Student: The target is the hydrogenase maturation protease from Zooshikella.

Target sequence: MLTKEKIVRIICLGNPLHGDDGIGFHIFNRLQHQYTWPPHIELIDGGTGGITLIPCFFHCHKVIMIDAVNNPSQAGQLTCYLNIDPHLFSETLVNNRAFEHGGNVTSLLELLTLSGAPTPCIDIVTIAGCNFNAYNHQLSEAVSHRLPTICAKLYKMICK

Starting binder: MSDYSYYQIYLYETEEGITLIIYLKTEDGEELVGQGEFSPDQLDEIYDFIFELAENKTTVALEI

Structure prediction before any mutation:
């Protein structure tokens, strides 16, 4: 059995029924079905997030959250925020416009901070989306086209 | 004290090579601390550098 000190959890967030808010769901499915993961890496479909995900931050070395941000001019852009401090997240990165639109991650980090529990190393991965319409059950073409490349880059970075 | 900083790194990968641009971001602004051009076969070494920088208790924002 692997020690909890080495466990890395990848939490994919988003609602697949709301256009590009489904980026995390589609990344989860592609990463789960098209790649082989070492046993210390746990891939989680986090859905729309919320307090039920707080236990995912316990007894592990690192949590990587993957979520969409609403940034149409940069649709498909992959950004990785490595080693973030959840207590200073809003002061350090809130002036970065990418997080003004990433409500799932922001809400979860606020809940984690209020819990007062010790936190693992936290990384945040954002993918810019351009269409978050509730009547759109598919990713925008700009995002969908980038998905294979995004997943390949993520796999290489996470498994290093 | 609300005196924090983080590195903003831009990594532009093309078939011809890799451009790496590094800024130090503070609440007062940003300062270019380095940039360079690398061959495509140096990508793993570049990632090793970026992850080591983040492990030294420094937040890194990496655009790819």
């Amino acid at each position: 059995m692997l020690t909890k000190e080495k466990i890395v959890r990848i939490i994919c967030l988003g609602n697949p029924l709301h256009g590009d808010d489904g980026i995390g769901f589609h990344i989860f499915n592609r990463l789960q079905h098209q790649y082989t993961w070492p046993p210390h890496i746990e891939l989680i479909d986090g859905g729309t997030g919320g307090i039920t995900l707080i236990p995912c931050f316990f007894h592990c070395h690192k949590v990587i959250m993957i979520d969409a941000v609403n940034n149409p001019s940069q649709a498909g852009q992959l950004t990785c925020y490595l080693n973030i401090d959840p207590h200073l997240f809003s002061e350090t990165l809130v002036n970065n416009r990418a997080f003004e639109h990433g409500g799932n991650v922001t809400s979860l980090l606020e809940l984690l901070t209020l819990s007062g529990a010790p936190t693992p190393c936290i990384d945040i991965v954002t993918i810019a989306g351009c269409n978050f319409n509730a009547y759109n059950h598919q990713l925008s073409e700009a995002v969908s086209h980038r998905l294979p490349t995004i997943c390949a880059k993520l796999y290489k970075m996470i498994c290093k | 004290m609300s005196d924090y900083s983080y590195y903003q790194i831009y990594l532009y990968e093309t078939e011809e090579g890799i451009t790496l641009i590094i800024y130090l971001k503070t609440e007062d602004g940003e300062e270019l601390v380095g940039q360079g051009e690398f061959s495509p076969d140096q990508l793993d070494e570049i990632y090793d550098f970026i992850f080591e920088l983040a492990e030294n208790k420094t937040t890194v924002a990496l655009e790819i």

Tutor: Every structure here, and every judgment that a mutation strengthens, weakens or preserves binding, is computed rather than measured.

Student: The first round mutates the binder with Lys57Arg + Ala61Phe. Lys57 grazes the target's Asn83, and Ala61 rests against its Tyr81. What happens?

Tutor: This is expected to be a weaker binder than the start. Arg57 remains peripheral, while Phe61 reaches the target's Tyr81, Thr92 and Leu93. Those added contacts don't explain the decline, and either mutation could be responsible.

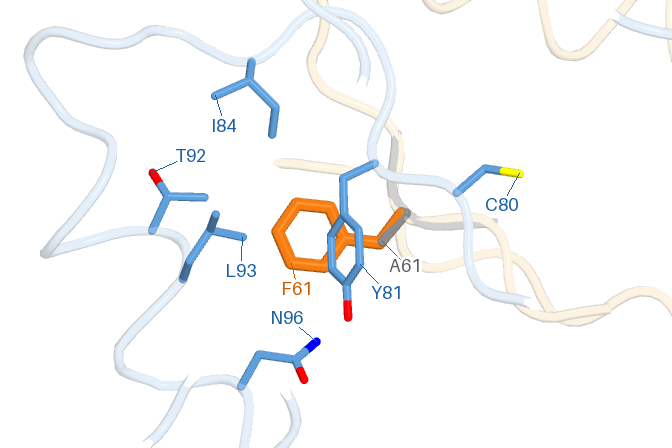
Ala61Phe near Tyr81, Thr92 and Leu93, with the old side chain gray, the new one orange and target residues blue. Throughout, dashed lines are the polar contacts of just the one model drawn; the text follows the consensus of the predictions, so the two can differ.

Student: What about Leu43Lys + Tyr47Trp, in the binder's helix? Leu43 brushes the target's Lys156, while Tyr47 lies against Lys156, Met157 and Lys160.

Tutor: Expect a much weaker binder, with no reliable placement on the target. Lys43 may repel the target's lysines, or tryptophan may be too bulky for tyrosine's place.

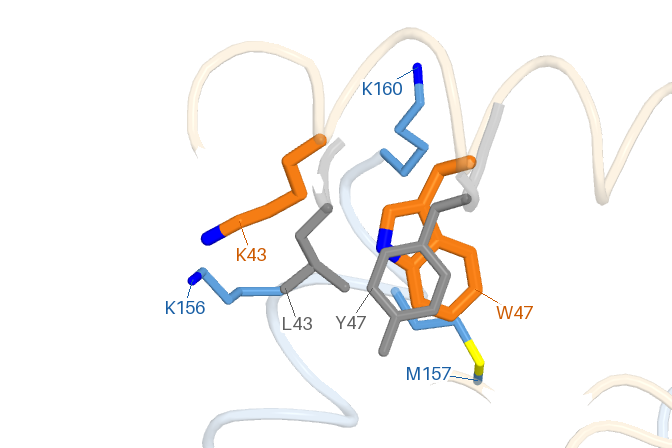
Leu43Lys + Tyr47Trp beside the target's Lys156, Met157 and Lys160.

Student: And Thr59Ser + Ile64Ala? Thr59 hydrogen-bonds to the target's Asn83 backbone and touches Ile84. Ile64 makes backbone bonds to the target's Gln77 and Leu78 and leans on Lys153 and Met157.

Tutor: The pair is expected to give a weaker binder, and its position is uncertain. Both side chains shrink, so lost nonpolar packing is a plausible cause.

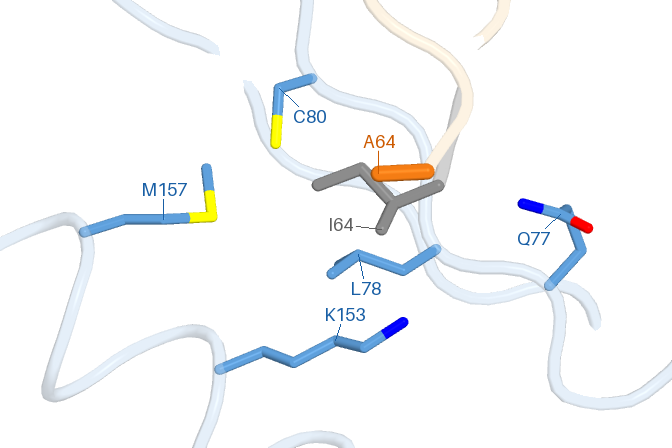
Ile64Ala near the target's Gln77, Leu78, Lys153 and Met157.

Student: Leu62 pairs its backbone with the target's Cys80. How does Leu62Tyr fare?

Tutor: It is expected to be a far weaker binder, and no dependable complex emerges. Tyrosine can make the same backbone bond, so perhaps its ring cannot fit where the binder's strand meets the target's.

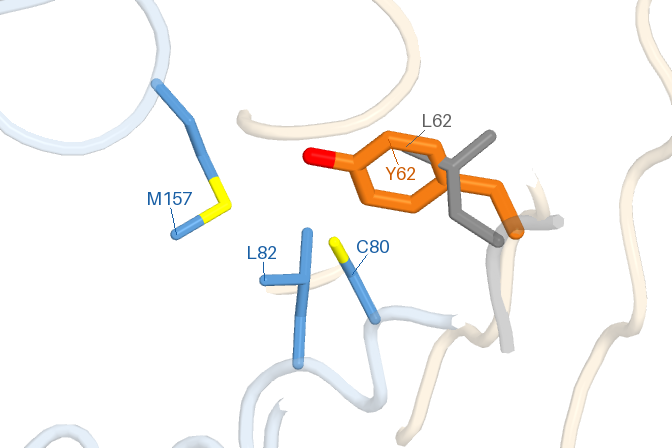
Leu62Tyr near the target's Cys80, Leu82 and Met157.

Student: Next is Ala54Gly + Glu63Leu. Ala54 touches the target's Leu82 and bonds through its backbone to Asn83. Glu63 only skims the target's Gln77, Leu78 and Thr79.

Tutor: A weaker binder is expected, so the start remains the best design so far. Leu63 settles against Gln77 and Thr79. Gly54 keeps the Asn83 bond but loses Leu82, and since glycine also tends to loosen helices, it may outweigh any gain.

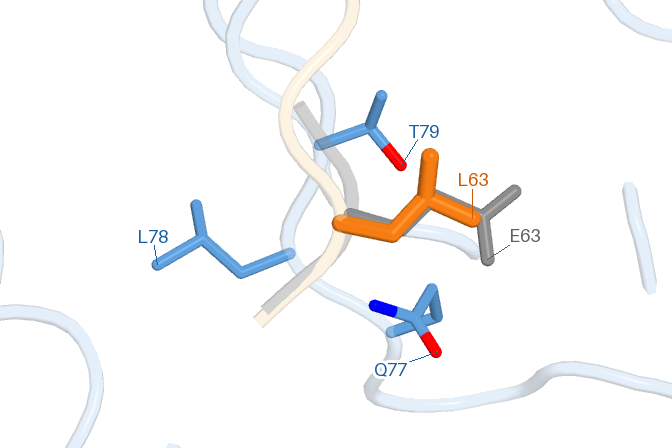
Glu63Leu beside the target's Gln77, Leu78 and Thr79.

Student: What does Thr59Val do, given threonine's contacts with the target's Asn83 backbone and Ile84?

Tutor: This one is expected to be a stronger binder and becomes the best design so far. The binder's strand slides by one residue, changing its register, meaning which residues pair across the strands. Val59 takes over Val60's backbone bond and packing with the target's Leu82. Thr58 now bonds to the target's Asn83, Val60 meets Tyr81, and Ala61 pairs with Cys80. Replacing a hydroxyl with a methyl probably favors sitting against nonpolar Leu82.

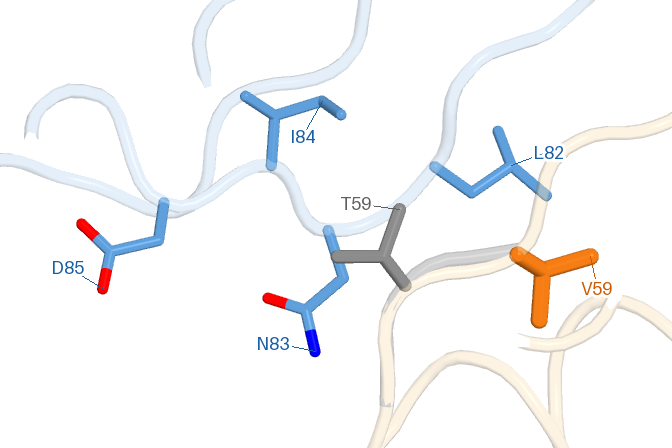
Thr59Val near the target's Leu82, Asn83 and Ile84.

Student: With Val59 in place, what about Tyr6Lys + Glu55Thr? Tyr6 lies on the target's Thr92 and Leu93, and Glu55 grazes its Asn83.

Tutor: The expectation is a much weaker binder, without a trustworthy docking position. Losing the ring against Leu93 seems the likelier cause, though the pair can't establish that.

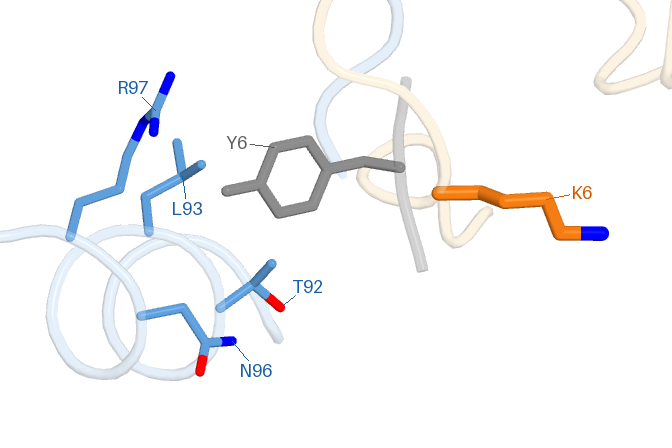
Tyr6Lys, laid onto the earlier design's pose, near the target's Thr92 and Leu93.

Student: Ile50 has only a glancing contact with the target's Leu82. What comes of Ile50Val?

Tutor: It is expected to be about as strong a binder, and Ile50 stays. Valine brushes Leu82 just as lightly, so the missing methyl probably contributed little.

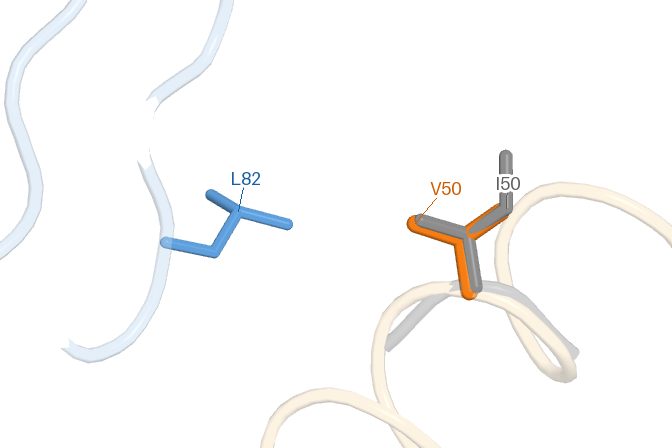
Ile50Val near the target's Leu82.

Student: Glu63 now pairs its backbone with the target's Leu78, and lies against Lys153 in a salt bridge. And Glu63Asp?

Tutor: That is expected to make a weaker binder. Asp63 instead touches the target's Gln77 and hydrogen-bonds to Thr79, while the strand slips back, returning Val60 to Leu82. Aspartate keeps the charge but may be too short to hold Lys153.

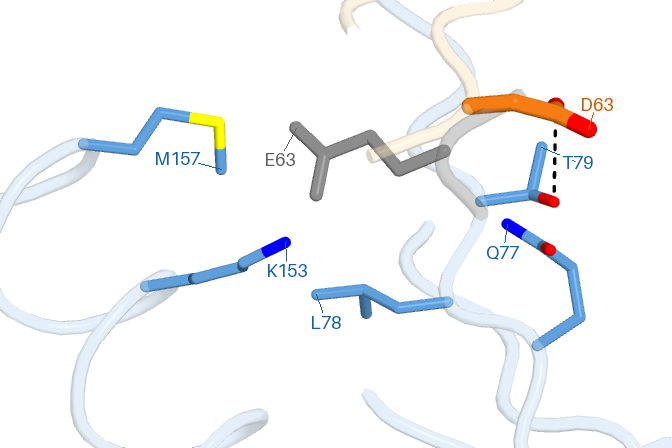
Glu63Asp among the target's Gln77, Leu78, Thr79 and Lys153.

Student: Val60 sits against the target's Tyr81. How about Val60Ile?

Tutor: The result is an expected weaker binder. Ile60 takes the target's Leu82 from Val59, and the strand resumes its starting register. The larger side chain may compete for that nonpolar site, undoing the favored alignment.

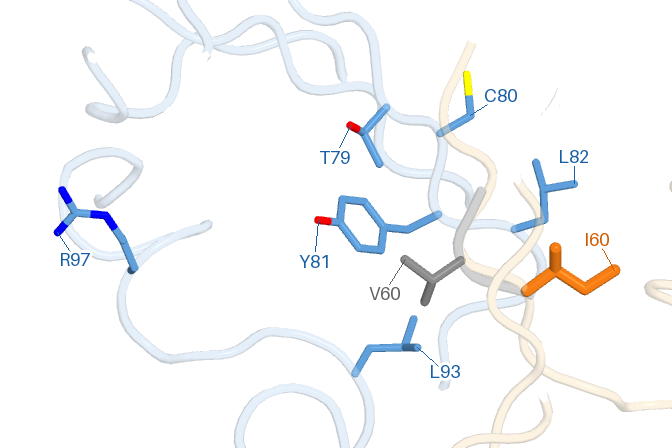
Val60Ile near the target's Tyr81 and Leu82.

Student: What if Glu63Arg replaces the glutamate that bonds to the target's Leu78 and Lys153?

Tutor: We should expect a weaker binder. Arg63 lies against the target's Gln77 and Thr79, leaving the Leu78 pairing to Ile64. A positive side chain cannot form a salt bridge with Lys153 and is probably repelled by it.

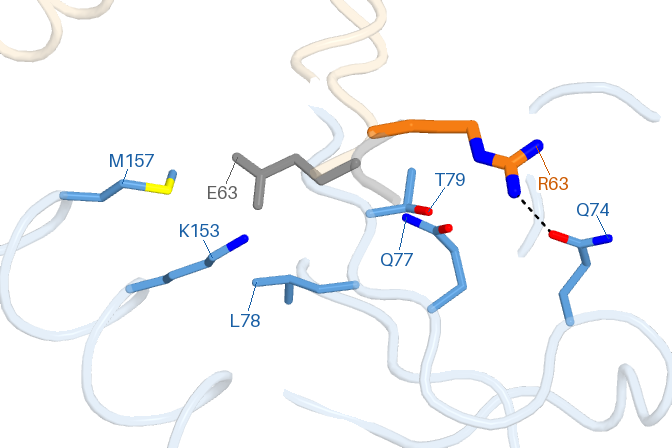
Glu63Arg among the target's Gln77, Leu78, Thr79 and Lys153.

Student: Tyr6Asp changes the residue covering the target's Thr92 and Leu93. What is predicted?

Tutor: A far weaker binder is expected, with no credible bound arrangement. This mutation stands alone, so it shows that position 6 matters. Both charges have now fared poorly there, suggesting that the ring is needed against Leu93 or for the binder's own fold.

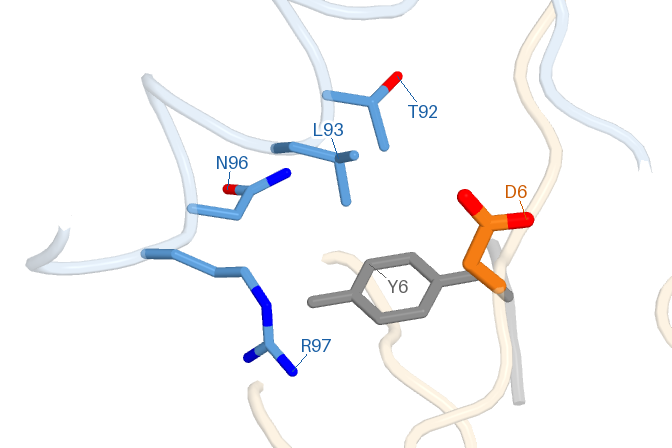
Tyr6Asp, laid onto the earlier design's pose, near the target's Thr92 and Leu93.

Student: Tyr4 just skims the target's Glu91 and Thr92. What about Tyr4Phe?

Tutor: It is expected to be a weaker binder. Phe4 keeps no lasting contact with the target, and Val60 reclaims the target's Leu82 from Val59. Such light contacts don't explain why removing a hydroxyl changes the strand pairing.

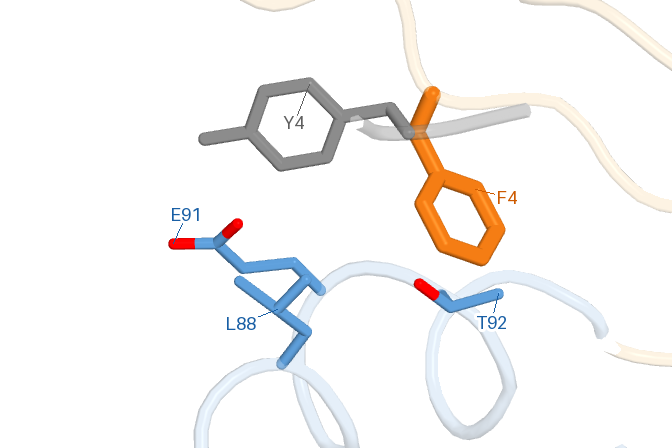
Tyr4Phe near the target's Leu88, Glu91 and Thr92.

Student: Thr58 hydrogen-bonds to the backbone of the target's Asn83. How does Thr58Asn compare?

Tutor: Here the expected outcome is a weaker binder. Asn58 bonds to Asn83 through its own backbone, the strand slides back, and the binder's Glu13 loses its salt bridge with the target's Lys153. Threonine's hydroxyl may help fix the register.

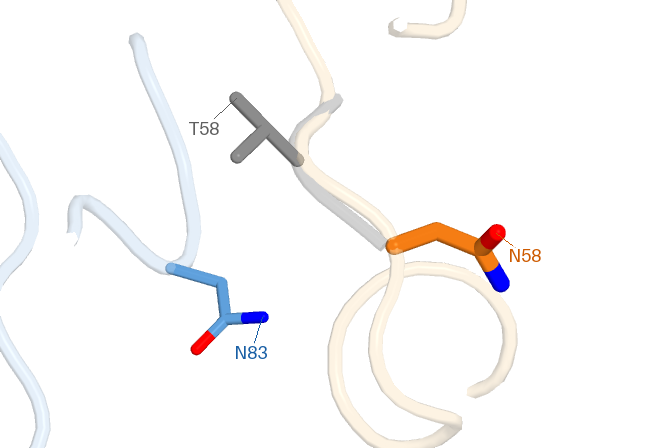
Thr58Asn beside the target's Asn83, with the old binder laid onto the new pose.

Student: In the best design so far, Leu62 rests on the target's Thr79. What does Leu62Thr bring?

Tutor: It is expected to be a stronger binder and is carried forward. Thr62 touches the target's Gln77, although Val59 packs less against Leu82. Threonine favors strands and may suit these polar neighbors better than leucine. Tyrosine was tried here before the register changed, when the surroundings differed.

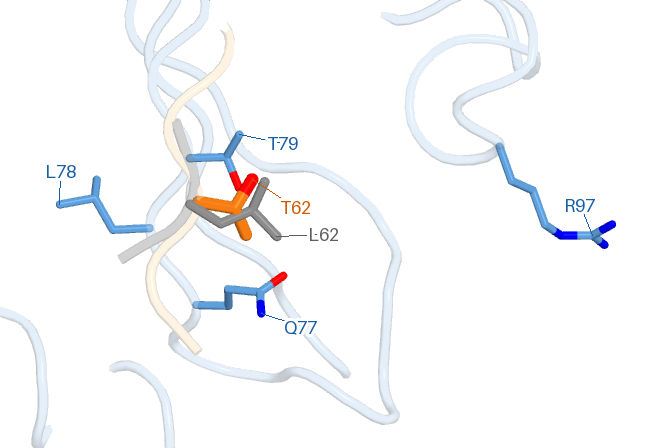
Leu62Thr near the target's Gln77 and Thr79.

Student: Now take Lys57Leu + Glu63Lys. Lys57 brushes the target's Leu82 and Asn83. Glu63 makes backbone bonds to the target's Gln77 and Leu78, lies against Leu78, and forms salt bridges with Arg146 and Lys153.

Tutor: Together they are expected to yield a much weaker binder. Leu57 stays marginal, while Lys63 retains only the Leu78 backbone bond. Reversing the charge beside positive target residues is the likelier cause, though it isn't isolated.

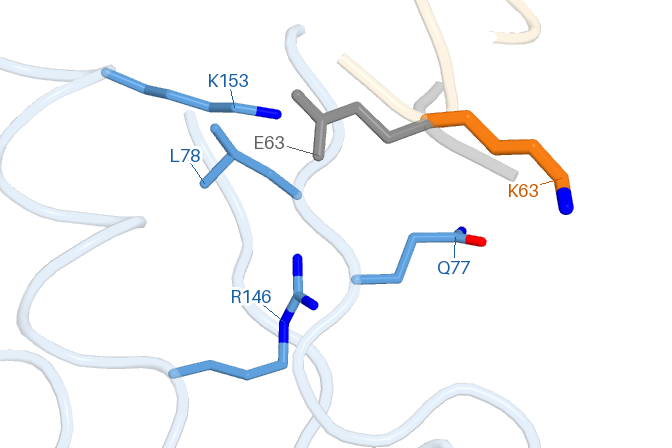
Glu63Lys near the target's Leu78, Arg146 and Lys153.

Student: And Glu13Met + Glu63Ile? Both glutamates form salt bridges with the target's Lys153, and Glu63 also reaches Arg146.

Tutor: This variant is expected to be a weaker binder. Met13 merely grazes Lys153, and Ile63 keeps just the backbone bond with the target's Leu78. Nonpolar side chains apparently cannot replace the charge pairing, though each mutation's share is unknown.

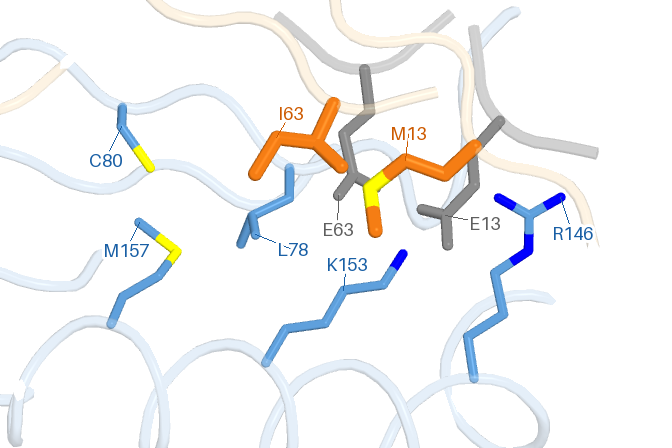
Glu13Met + Glu63Ile near the target's Leu78, Arg146 and Lys153.

Student: What about Phe51Leu + Ala61Leu? Phe51 lies against the target's Leu82, Met157 and Lys160, and Ala61 pairs its backbone with Cys80.

Tutor: A stronger binder is expected, and both mutations are kept. Leu51 holds Met157 and Lys160 but leaves Leu82, which Val59 again packs against. Leu61 preserves the Cys80 bond. The binder's Asp48 draws closer to Lys160, while Glu63 loses the target's Gln77 and Arg146. The leucines may share the nonpolar space better, but neither can be credited alone.

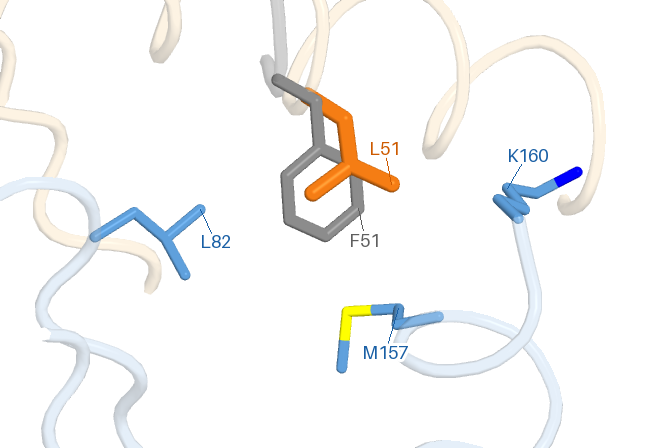
Phe51Leu near the target's Leu82, Met157 and Lys160.

Student: Which design is best overall?

Tutor: The one carrying Phe51Leu + Thr59Val + Ala61Leu + Leu62Thr. It is expected to be a much stronger binder than the start, and its interface is predicted with confidence.

Final binder: MSDYSYYQIYLYETEEGITLIIYLKTEDGEELVGQGEFSPDQLDEIYDFILELAENKTVVLTEI

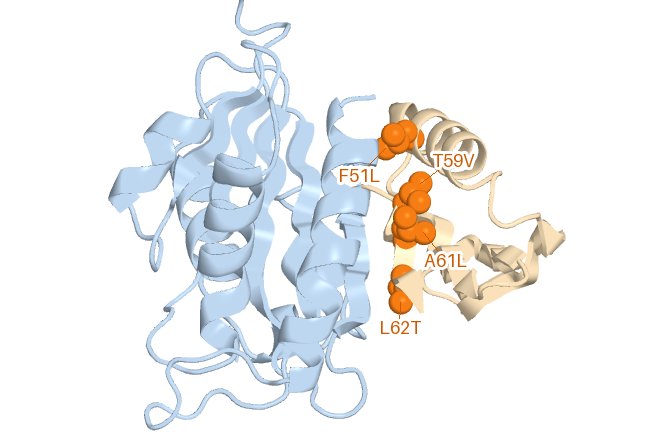
The final complex, with the target pale blue, the binder pale orange and side chains that differ from the start as orange spheres.

Student: So what does this target want from a binder?

Tutor: The predictions favor a strand running alongside the target's, with binder residues 59, 61 and 63 pairing with Leu82, Cys80 and Leu78. That register goes with nonpolar valine at 59, valine at 60 against the target's Tyr81, and threonine at 58 bonding to Asn83. Threonine suits 62, and leucines at 51 and 61 are favored together.

They also favor acids facing the target's lysines: Glu13 and Glu63 at Lys153, with Asp44 at Lys156 and Asp48 at Lys160, although those aspartates were never varied. The binder's Tyr47 covers the target's Lys156, Met157 and Lys160, while its Tyr4 and Tyr6 meet Leu88 and Leu93.

The predictions argue against charge at 6, a shorter or positive side chain at 63, and subtle swaps at 4, 58 or 60 that let the strand slip back.